# A minibinder against a Catellatospora anti-sigma factor antagonist

The target is an anti-sigma factor antagonist from Catellatospora, or possibly one domain of it: MAVADDRVTHTTVVHGDVCRVELVGDIDMAVTEDLAGWLTTAIDTTGCRLLELDLSQTLFLDSTGITALLRVRQYADGRGVGFKCVDPAPFVRRIFDVTGVTPYLT

The starting design is a helical minibinder of 78 residues: MESEEELERKEAREILRRAQKAFRENPDDEDTIELQGYVAGIVAGFRALEKGDPRAYRAVRKHLEKALELLEKLEEEE

Predicted starting complex, target first:
């Protein structure tokens, strides 16, 4: 029996052409589909030219999180919207650098 | 002779280099995207080993094996 994991919350703020989504909590398999939905919904509903994902309150990101972020980038690209992860914590930044995704996600 | 841990770190660095190249060449391909997930698992596993969790060794090996399997698939495709 699956147990829902509500340890991650998000807030969305639009300022000019920039939509900023702030996550609080770690990104794992339990959250990954919800995260992708929050981000693609923001792209579809805010009219922004740039979607920023604020990762300053996210200390851990697992393998499913990386694939979800890359897929959100693909979705955004298809709609002419920039997608950037901002302020990743040290371990998340290390993962971005080692996987080579930094120029695509930051 | 090199220790077993040193050999695994060399193997992992090579797999990471191949994975970055595959992703850079085809960043929208589903297999290269999945491959970056396994690379993240390798990095996290080595961090856990450095923090003294010996159970992370199996996680590192599993992610290495999955990454290599995808790399071999991708390198056979044209």
């Amino acid at each position: 029996m699956a147990v829902a994991d509500d340890r991650v919350t998000h807030t969305t703020v639009v300022h000019g052409d920039v939509c900023r989504v702030e996550l609080v909590g770690d990104i794992d398999m339990a959250v990954t589909e919800d995260l992708a939905g929050w981000l693609t919904t923001a792209i579809d509903t805010t009219g922004c030219r740039l979607l920023e994902l604020d990762l300053s309150q996210t200390l851990f990101l697992d393998s499913t999180g990386i694939t979800a972020l890359l897929r959100v980038r693909q979705y955004a690209d298809g709609r002419g919207v920039g997608f950037k992860c901002v302020d990743p914590a040290p371990f998340v930044r290390r993962i971005f650098d080692v996987t080579g995704v930094t120029p695509y996600l930051t | 002779m090199e220790s077993e841990e040193e050999l695994e770190r060399k193997e992992a660095r090579e797999i990471l280099r191949r994975a970055q190249k595959a992703f850079r060449e085809n960043p929208d391909d589903e297999d290269t995207i999945e491959l970056q997930g396994y690379v993240a698992g390798i990095v996290a596993g080595f961090r856990a080993l450095e923090k003294g969790d010996p159970r992370a060794y199996r996680a590192v090996r599993k992610h290495l094996e999955k990454a290599l399997e995808l790399l071999e698939k991708l390198e056979e495709e044209e």

On one side of the target's site, the F60–D62 loop leads into a helix bearing I66, T67 and L70, then the polar R71, R73, Q74 and D77. On the other lie F91, R94, I95, V98, T99, G100, V101 and Y104. The binder lays helix 2 across this surface, while helix 1 and the connecting loop meet the end near Y104 and R73.

All structures and effects on binding described here come from computation, and none from laboratory measurement. Each trial edits the template, meaning the best design so far, and is compared with it.

## Helix 1, the loop and their neighbours

Trial 1 makes Q20T+F23H+Y38L+V43A, and predicted binding deteriorates sharply. In the template, the binder's Q20 hydrogen-bonds to the backbone of target V98, F23 rests on L70, V101 and Y104, Y38 grazes S63, and V43 meets F91 and V98. The variant cannot be placed reliably on the target. A more polar ring at 23 and a smaller side chain at 43 could both erode nonpolar packing, but the edits cannot be judged separately.

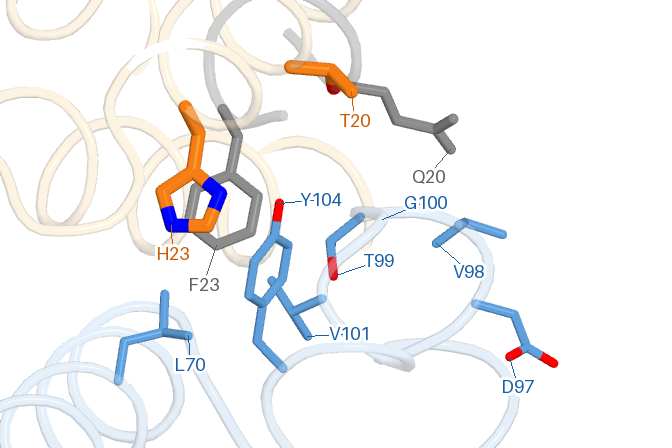
F23H and Q20T near target L70, V98, V101 and Y104, with old side chains gray, new ones orange and target residues blue. Dashes in these pictures mark polar contacts in a single prediction; the description keeps to bonds found in a majority of the models.

After F23L+P27F+D28S+V39I in trial 2, the binder is predicted to hold the target far more loosely than the template does. F23 and P27 originally share target Y104, D28 forms a salt bridge with R73 and hydrogen bonds with Q74, and V39 touches T99. No dependable bound arrangement emerges. Replacing both the rigid proline and its charged neighbour may unsettle the loop, though any of the edits could contribute.

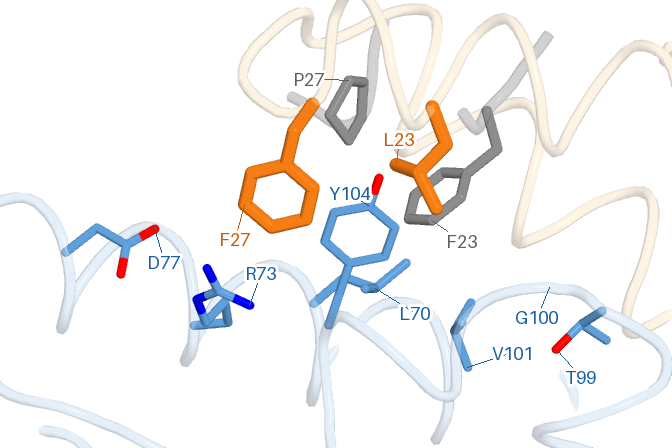
F23L and P27F beside target L70, R73, V101 and Y104.

With Q20L+Q36M in place in trial 3, the binder is expected to bind much worse. The two glutamines it gives up lie against target V98, G100 and T99, and the model finds no convincing position for the variant. Leucine cannot hydrogen-bond to the V98 backbone as Q20 does, but this trial alone cannot divide the loss between the edits.

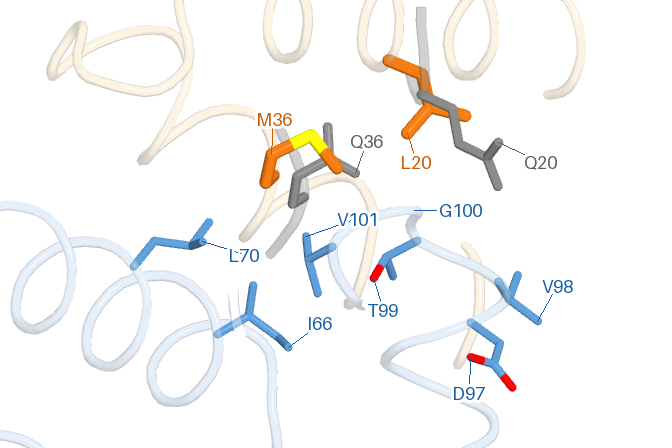
Q36M and Q20L with target L70, V98, T99, G100 and V101.

For the R55A variant of trial 4, predicted affinity holds steady. Position 55 lies on binder helix 3, where neither arginine nor alanine keeps up a contact with the target. A salt bridge appears elsewhere, between binder E30 and target R71, without evident benefit, and the edit is not kept.

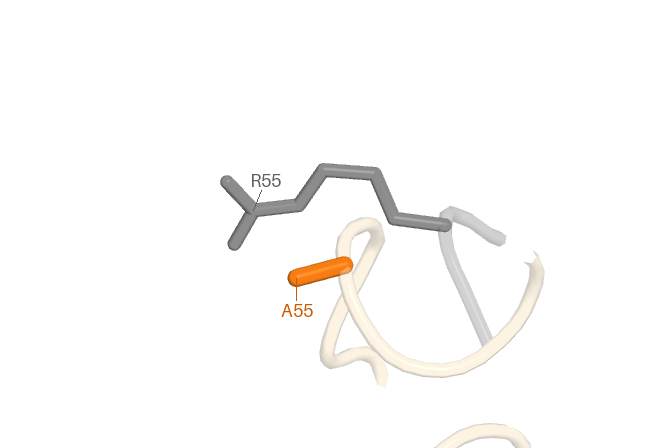
R55A, with no target residue near enough to be drawn.

## Helix 2 and the surface beneath it

Trial 5 introduces P27I+E34I+Q36H+Y38H, and computed binding falls steeply. In the template, P27 leans on target Y104 and Q36 on T99, while E34 and Y38 only skim T67 and S63. The variant's placement is too uncertain to show new contacts, so the cause remains open. The starting design is still the template.

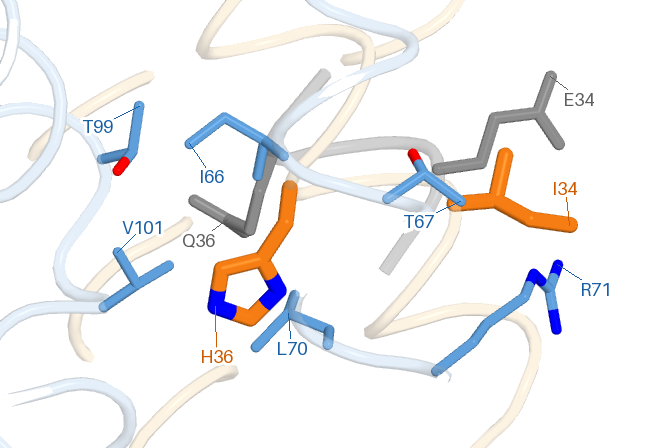
Q36H and E34I near target I66, T67, L70, R71 and T99.

After Q36M alone in trial 6, the modelled binder grips the target more tightly than the template does. Where glutamine lies on target T99, methionine reaches L70 and V101. Its flexible, nonpolar chain probably suits these hydrophobic residues better than an amide. Elsewhere, binder E30 pairs with R71, V43 leaves F91, and D28 comes close to the similarly charged D77. Q36M enters the template, and its result points to Q20L, alone or in that combination, as the liability in trial 3.

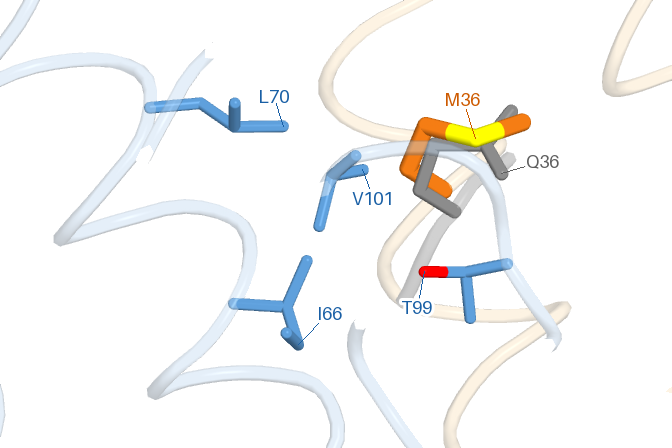
Q36M among target I66, L70, T99 and V101.

With A44I in trial 7, the binder is predicted to bind better. Alanine at this helix 2 position touches target F91, whereas isoleucine extends to D62 and I95, likely filling space that a methyl group leaves empty. Binder A40 also gains S63. These gains appear to outweigh the loss of the L16–V98 and M36–V101 contacts and the approach of binder R47 to the positive R94. A44I is carried forward.

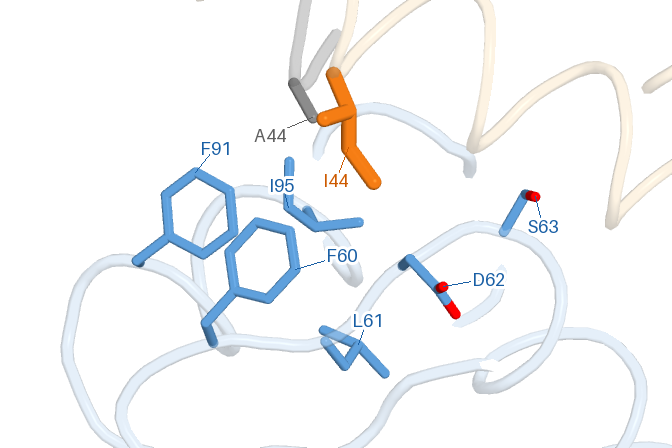
A44I with target F60, D62, F91 and I95.

## The two ends of the interface

For P27S+D29I in trial 8, predicted affinity declines. The template's P27 rests on target Y104 and makes a backbone hydrogen bond to R73; serine retains only the Y104 contact. D29 brushes Q74, while isoleucine there has no lasting partner. A loop without its proline may present its backbone less well, although the exchange at 29 could matter too. Both edits are dropped.

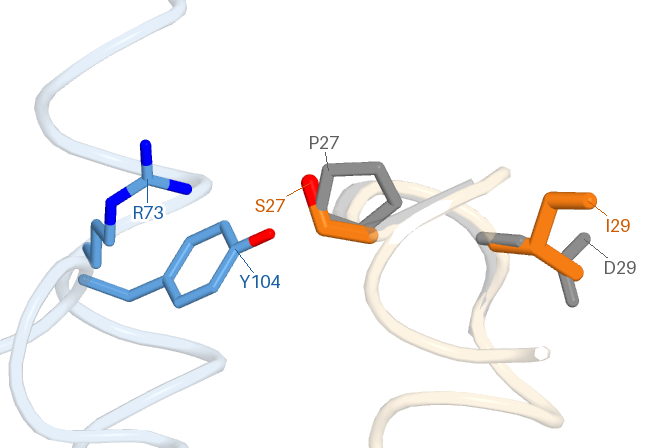
P27S and D29I near target R73 and Y104.

Trial 9 makes Q20T+R47D, and predicted binding remains comparable. Threonine loses the hydrogen bonds that Q20 now makes to the backbone of target V98 and T99, and scarcely reaches T99. At the far end, aspartate gives up R47's packing on F91 but turns a like-charge encounter with R94 into a salt bridge. The changes may offset each other, or both may be minor. The template stands.

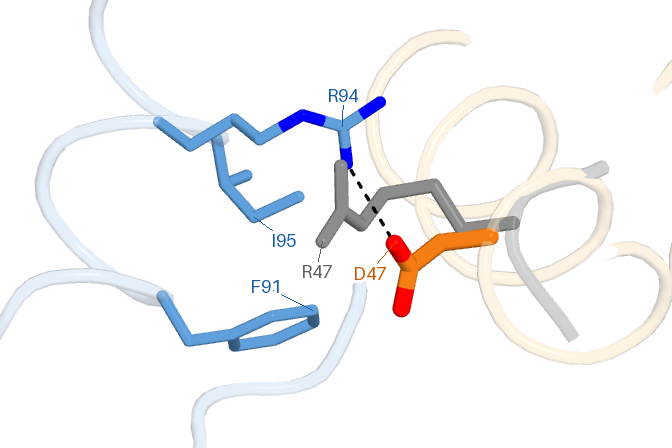
R47D beside target F91, R94 and I95.

After F23M in trial 10, the binder is expected to hold on about as tightly as the template. Methionine covers target L70 and Y104 just as phenylalanine does, and binder L16 picks up T99. This patch seems to accept a nonpolar side chain without requiring an aromatic ring. The edit is not adopted.

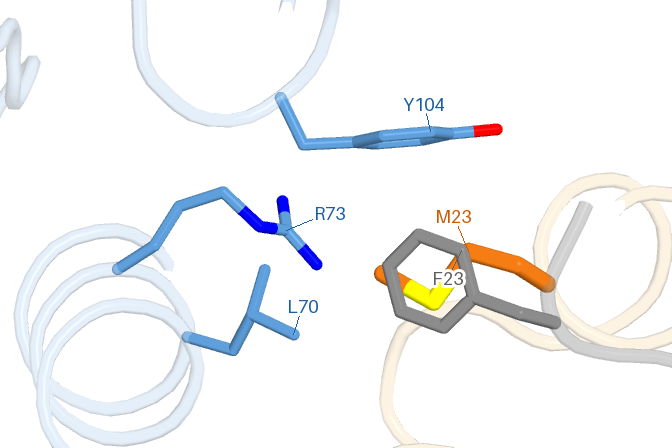
F23M against target L70, R73 and Y104.

With F23L+R47F in trial 11, the computed prospect is stronger binding. Leucine at 23 keeps target Y104 and trades L70 for V101. Phenylalanine at 47 packs against F91 and R94, removing the positive charge that faces R94. On helix 1, L16 gains T99 and Q20 gains G100. Better fit at 23 and relief of repulsion at 47 are both plausible causes, and the pair joins the template. F23L, also present in trial 2, is evidently acceptable in this setting.

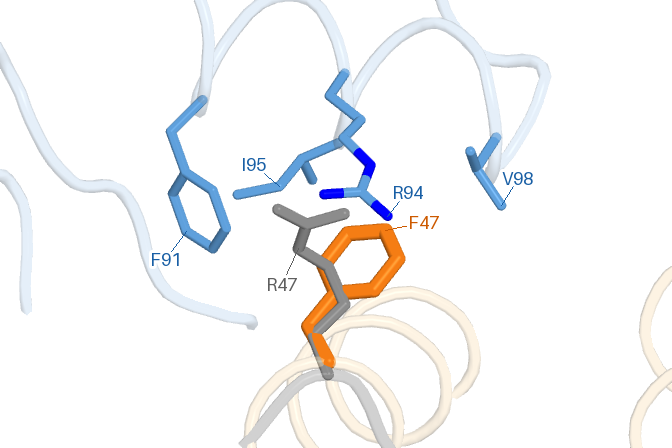
R47F alongside target F91, R94, I95 and V98.

For the F47D variant of trial 12, modelled affinity is essentially unchanged. A salt bridge to target R94 replaces the ring's packing on F91 and R94, while binder I44 takes up contact with F91 and I33 loses Q74. Charge pairing and aromatic packing thus appear to serve about equally here. The template keeps F47.

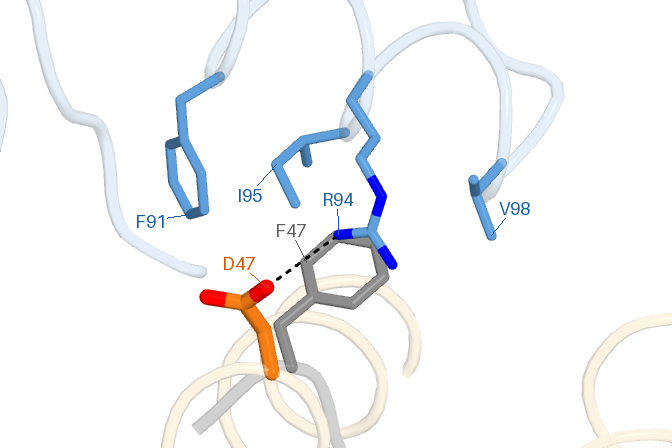
F47D next to target F91, R94, I95 and V98.

## The rim from T99 to D77

Trial 13 combines Q20L+D28Y+V43I+F47I, and predicted binding weakens. The isoleucines keep their predecessors' partners, target V98 and T99 for position 43 and F91 and R94 for 47. Tyrosine at 28 lies along R73, Q74 and D77 and hydrogen-bonds to the last two, but forfeits the R73 salt bridge. Leucine at 20 touches only G100, without bonding to the target backbone, and the L23–V101 and V39–T99 contacts vanish. Trial 3 makes Q20L a suspect, but it is not isolated here, and none of the edits is kept.

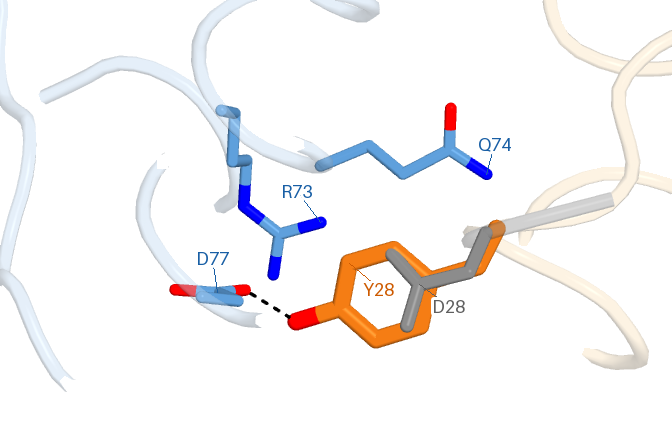
D28Y with target R73, Q74 and D77.

After Q20S in trial 14, the predicted hold on the target matches the template's. Serine only grazes target T99, losing the backbone hydrogen bonds to V98 and T99, and binder L16 also slips off T99. Those bonds therefore seem dispensable. The trouble with leucine may instead come from setting a bulky nonpolar group beside polar backbone atoms. Q20 stays.

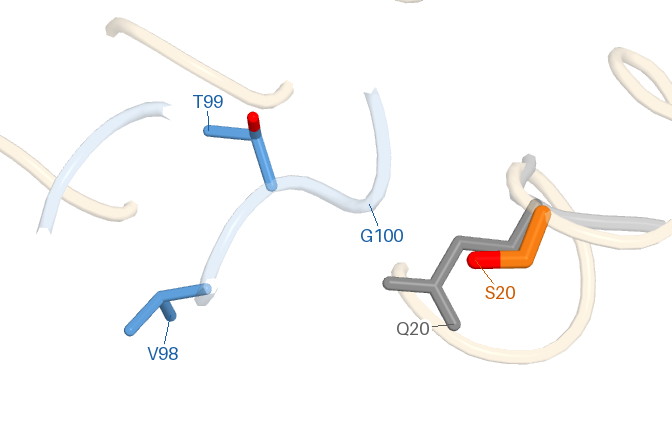
Q20S near target V98, T99 and G100.

With P27Y in trial 15, the binder is expected to bind worse. Tyrosine keeps proline's contact with target Y104, packs on R73 and hydrogen-bonds to D77, but the neighbouring binder D28 loses its salt bridge to R73. The added contacts apparently fail to repay the disturbed pairing or the loss of proline's rigidity, and P27 remains.

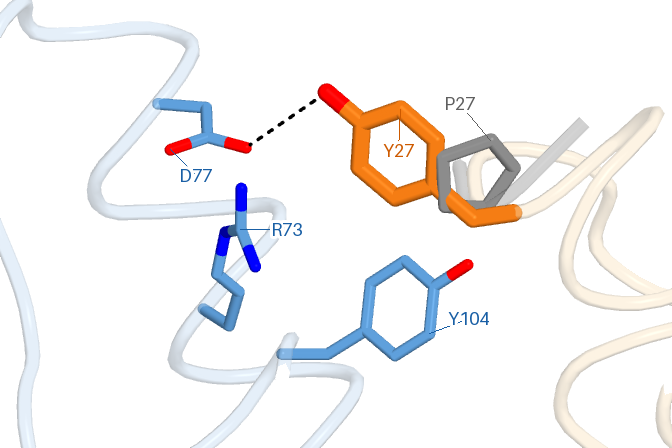
P27Y among target R73, D77 and Y104.

For L16F in trial 16, computed affinity stays level. Leucine on helix 1 packs against target T99, whereas phenylalanine makes only a glancing contact with V98; binder I33 also loses Q74. Position 16 seems peripheral, with little to gain from extra bulk, and the template is unchanged.

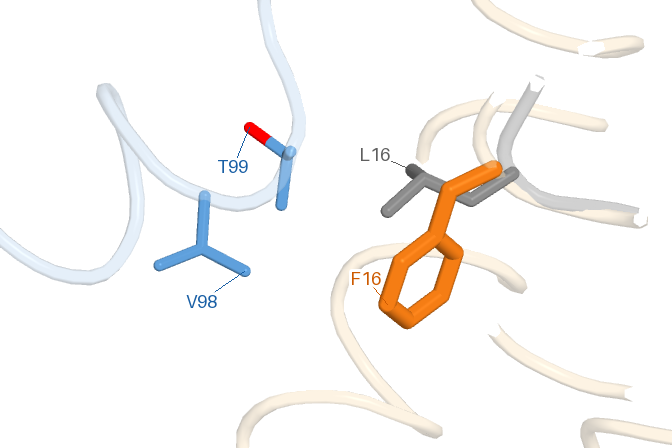
L16F beside target V98 and T99.

Trial 17 makes D28N+E30D+F47D+P54E, and predicted binding improves. Asparagine at 28 exchanges the salt bridge to target R73 for hydrogen bonds to R73 and D77, keeps its hold on Q74, and removes a negative charge next to D77. The shorter acid at 30 leaves R71 to hydrogen-bond with Q74. D47 pairs with R94, position 54 on helix 3 stays clear of the target, and binder I33 and I44 gain R71 and F91. Since F47D alone makes little difference, the rearranged polar network is an attractive explanation, but no single edit can be credited. All are retained.

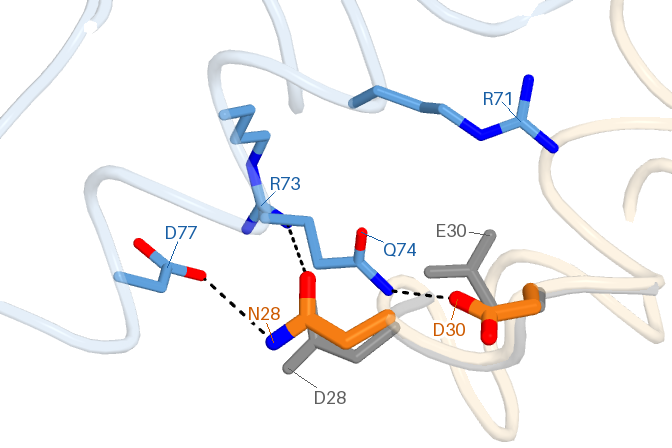
D28N and E30D facing target R71, R73, Q74 and D77.

## The assembled interface

The design from trial 17 is the best overall, with a confidently modelled interface and far better predicted binding than the start. It carries F23L+D28N+E30D+Q36M+A44I+R47D+P54E.

Its sequence is: MESEEELERKEAREILRRAQKALRENPNDDDTIELMGYVAGIVIGFDALEKGDERAYRAVRKHLEKALELLEKLEEEE

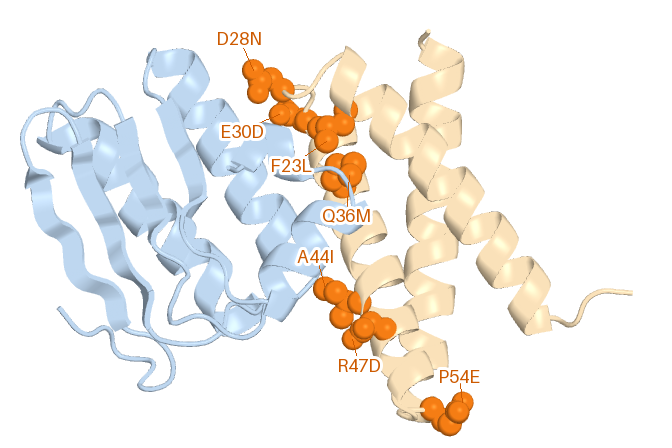
The final complex, with the target pale blue, the binder pale orange and side chains that differ from the start as orange spheres.

The predictions favor a continuous nonpolar face on binder helix 2. The clearest evidence is for methionine at 36, against target L70 and T99, and isoleucine at 44, among F60, D62, F91 and I95, since each improves predicted binding on its own. I33, V39, A40 and V43 complete that face. On helix 1, position 23 suits a nonpolar side chain beside Y104, with leucine in the best design.

Around this core, the predictions favor matching the target's polar groups. Asparagine at 28 and aspartate at 30 together engage R73, Q74 and D77. Position 47 accepts either an acid that pairs with R94 or a ring that packs against it and F91, while arginine there faces a like charge. Position 20 tolerates glutamine or a small polar residue, and the edits tried at 16 and 55 make little difference.

The changes to avoid are leucine at 20 and replacement of the loop's P27. Every variant carrying either is predicted to bind worse, although only P27Y is tested alone.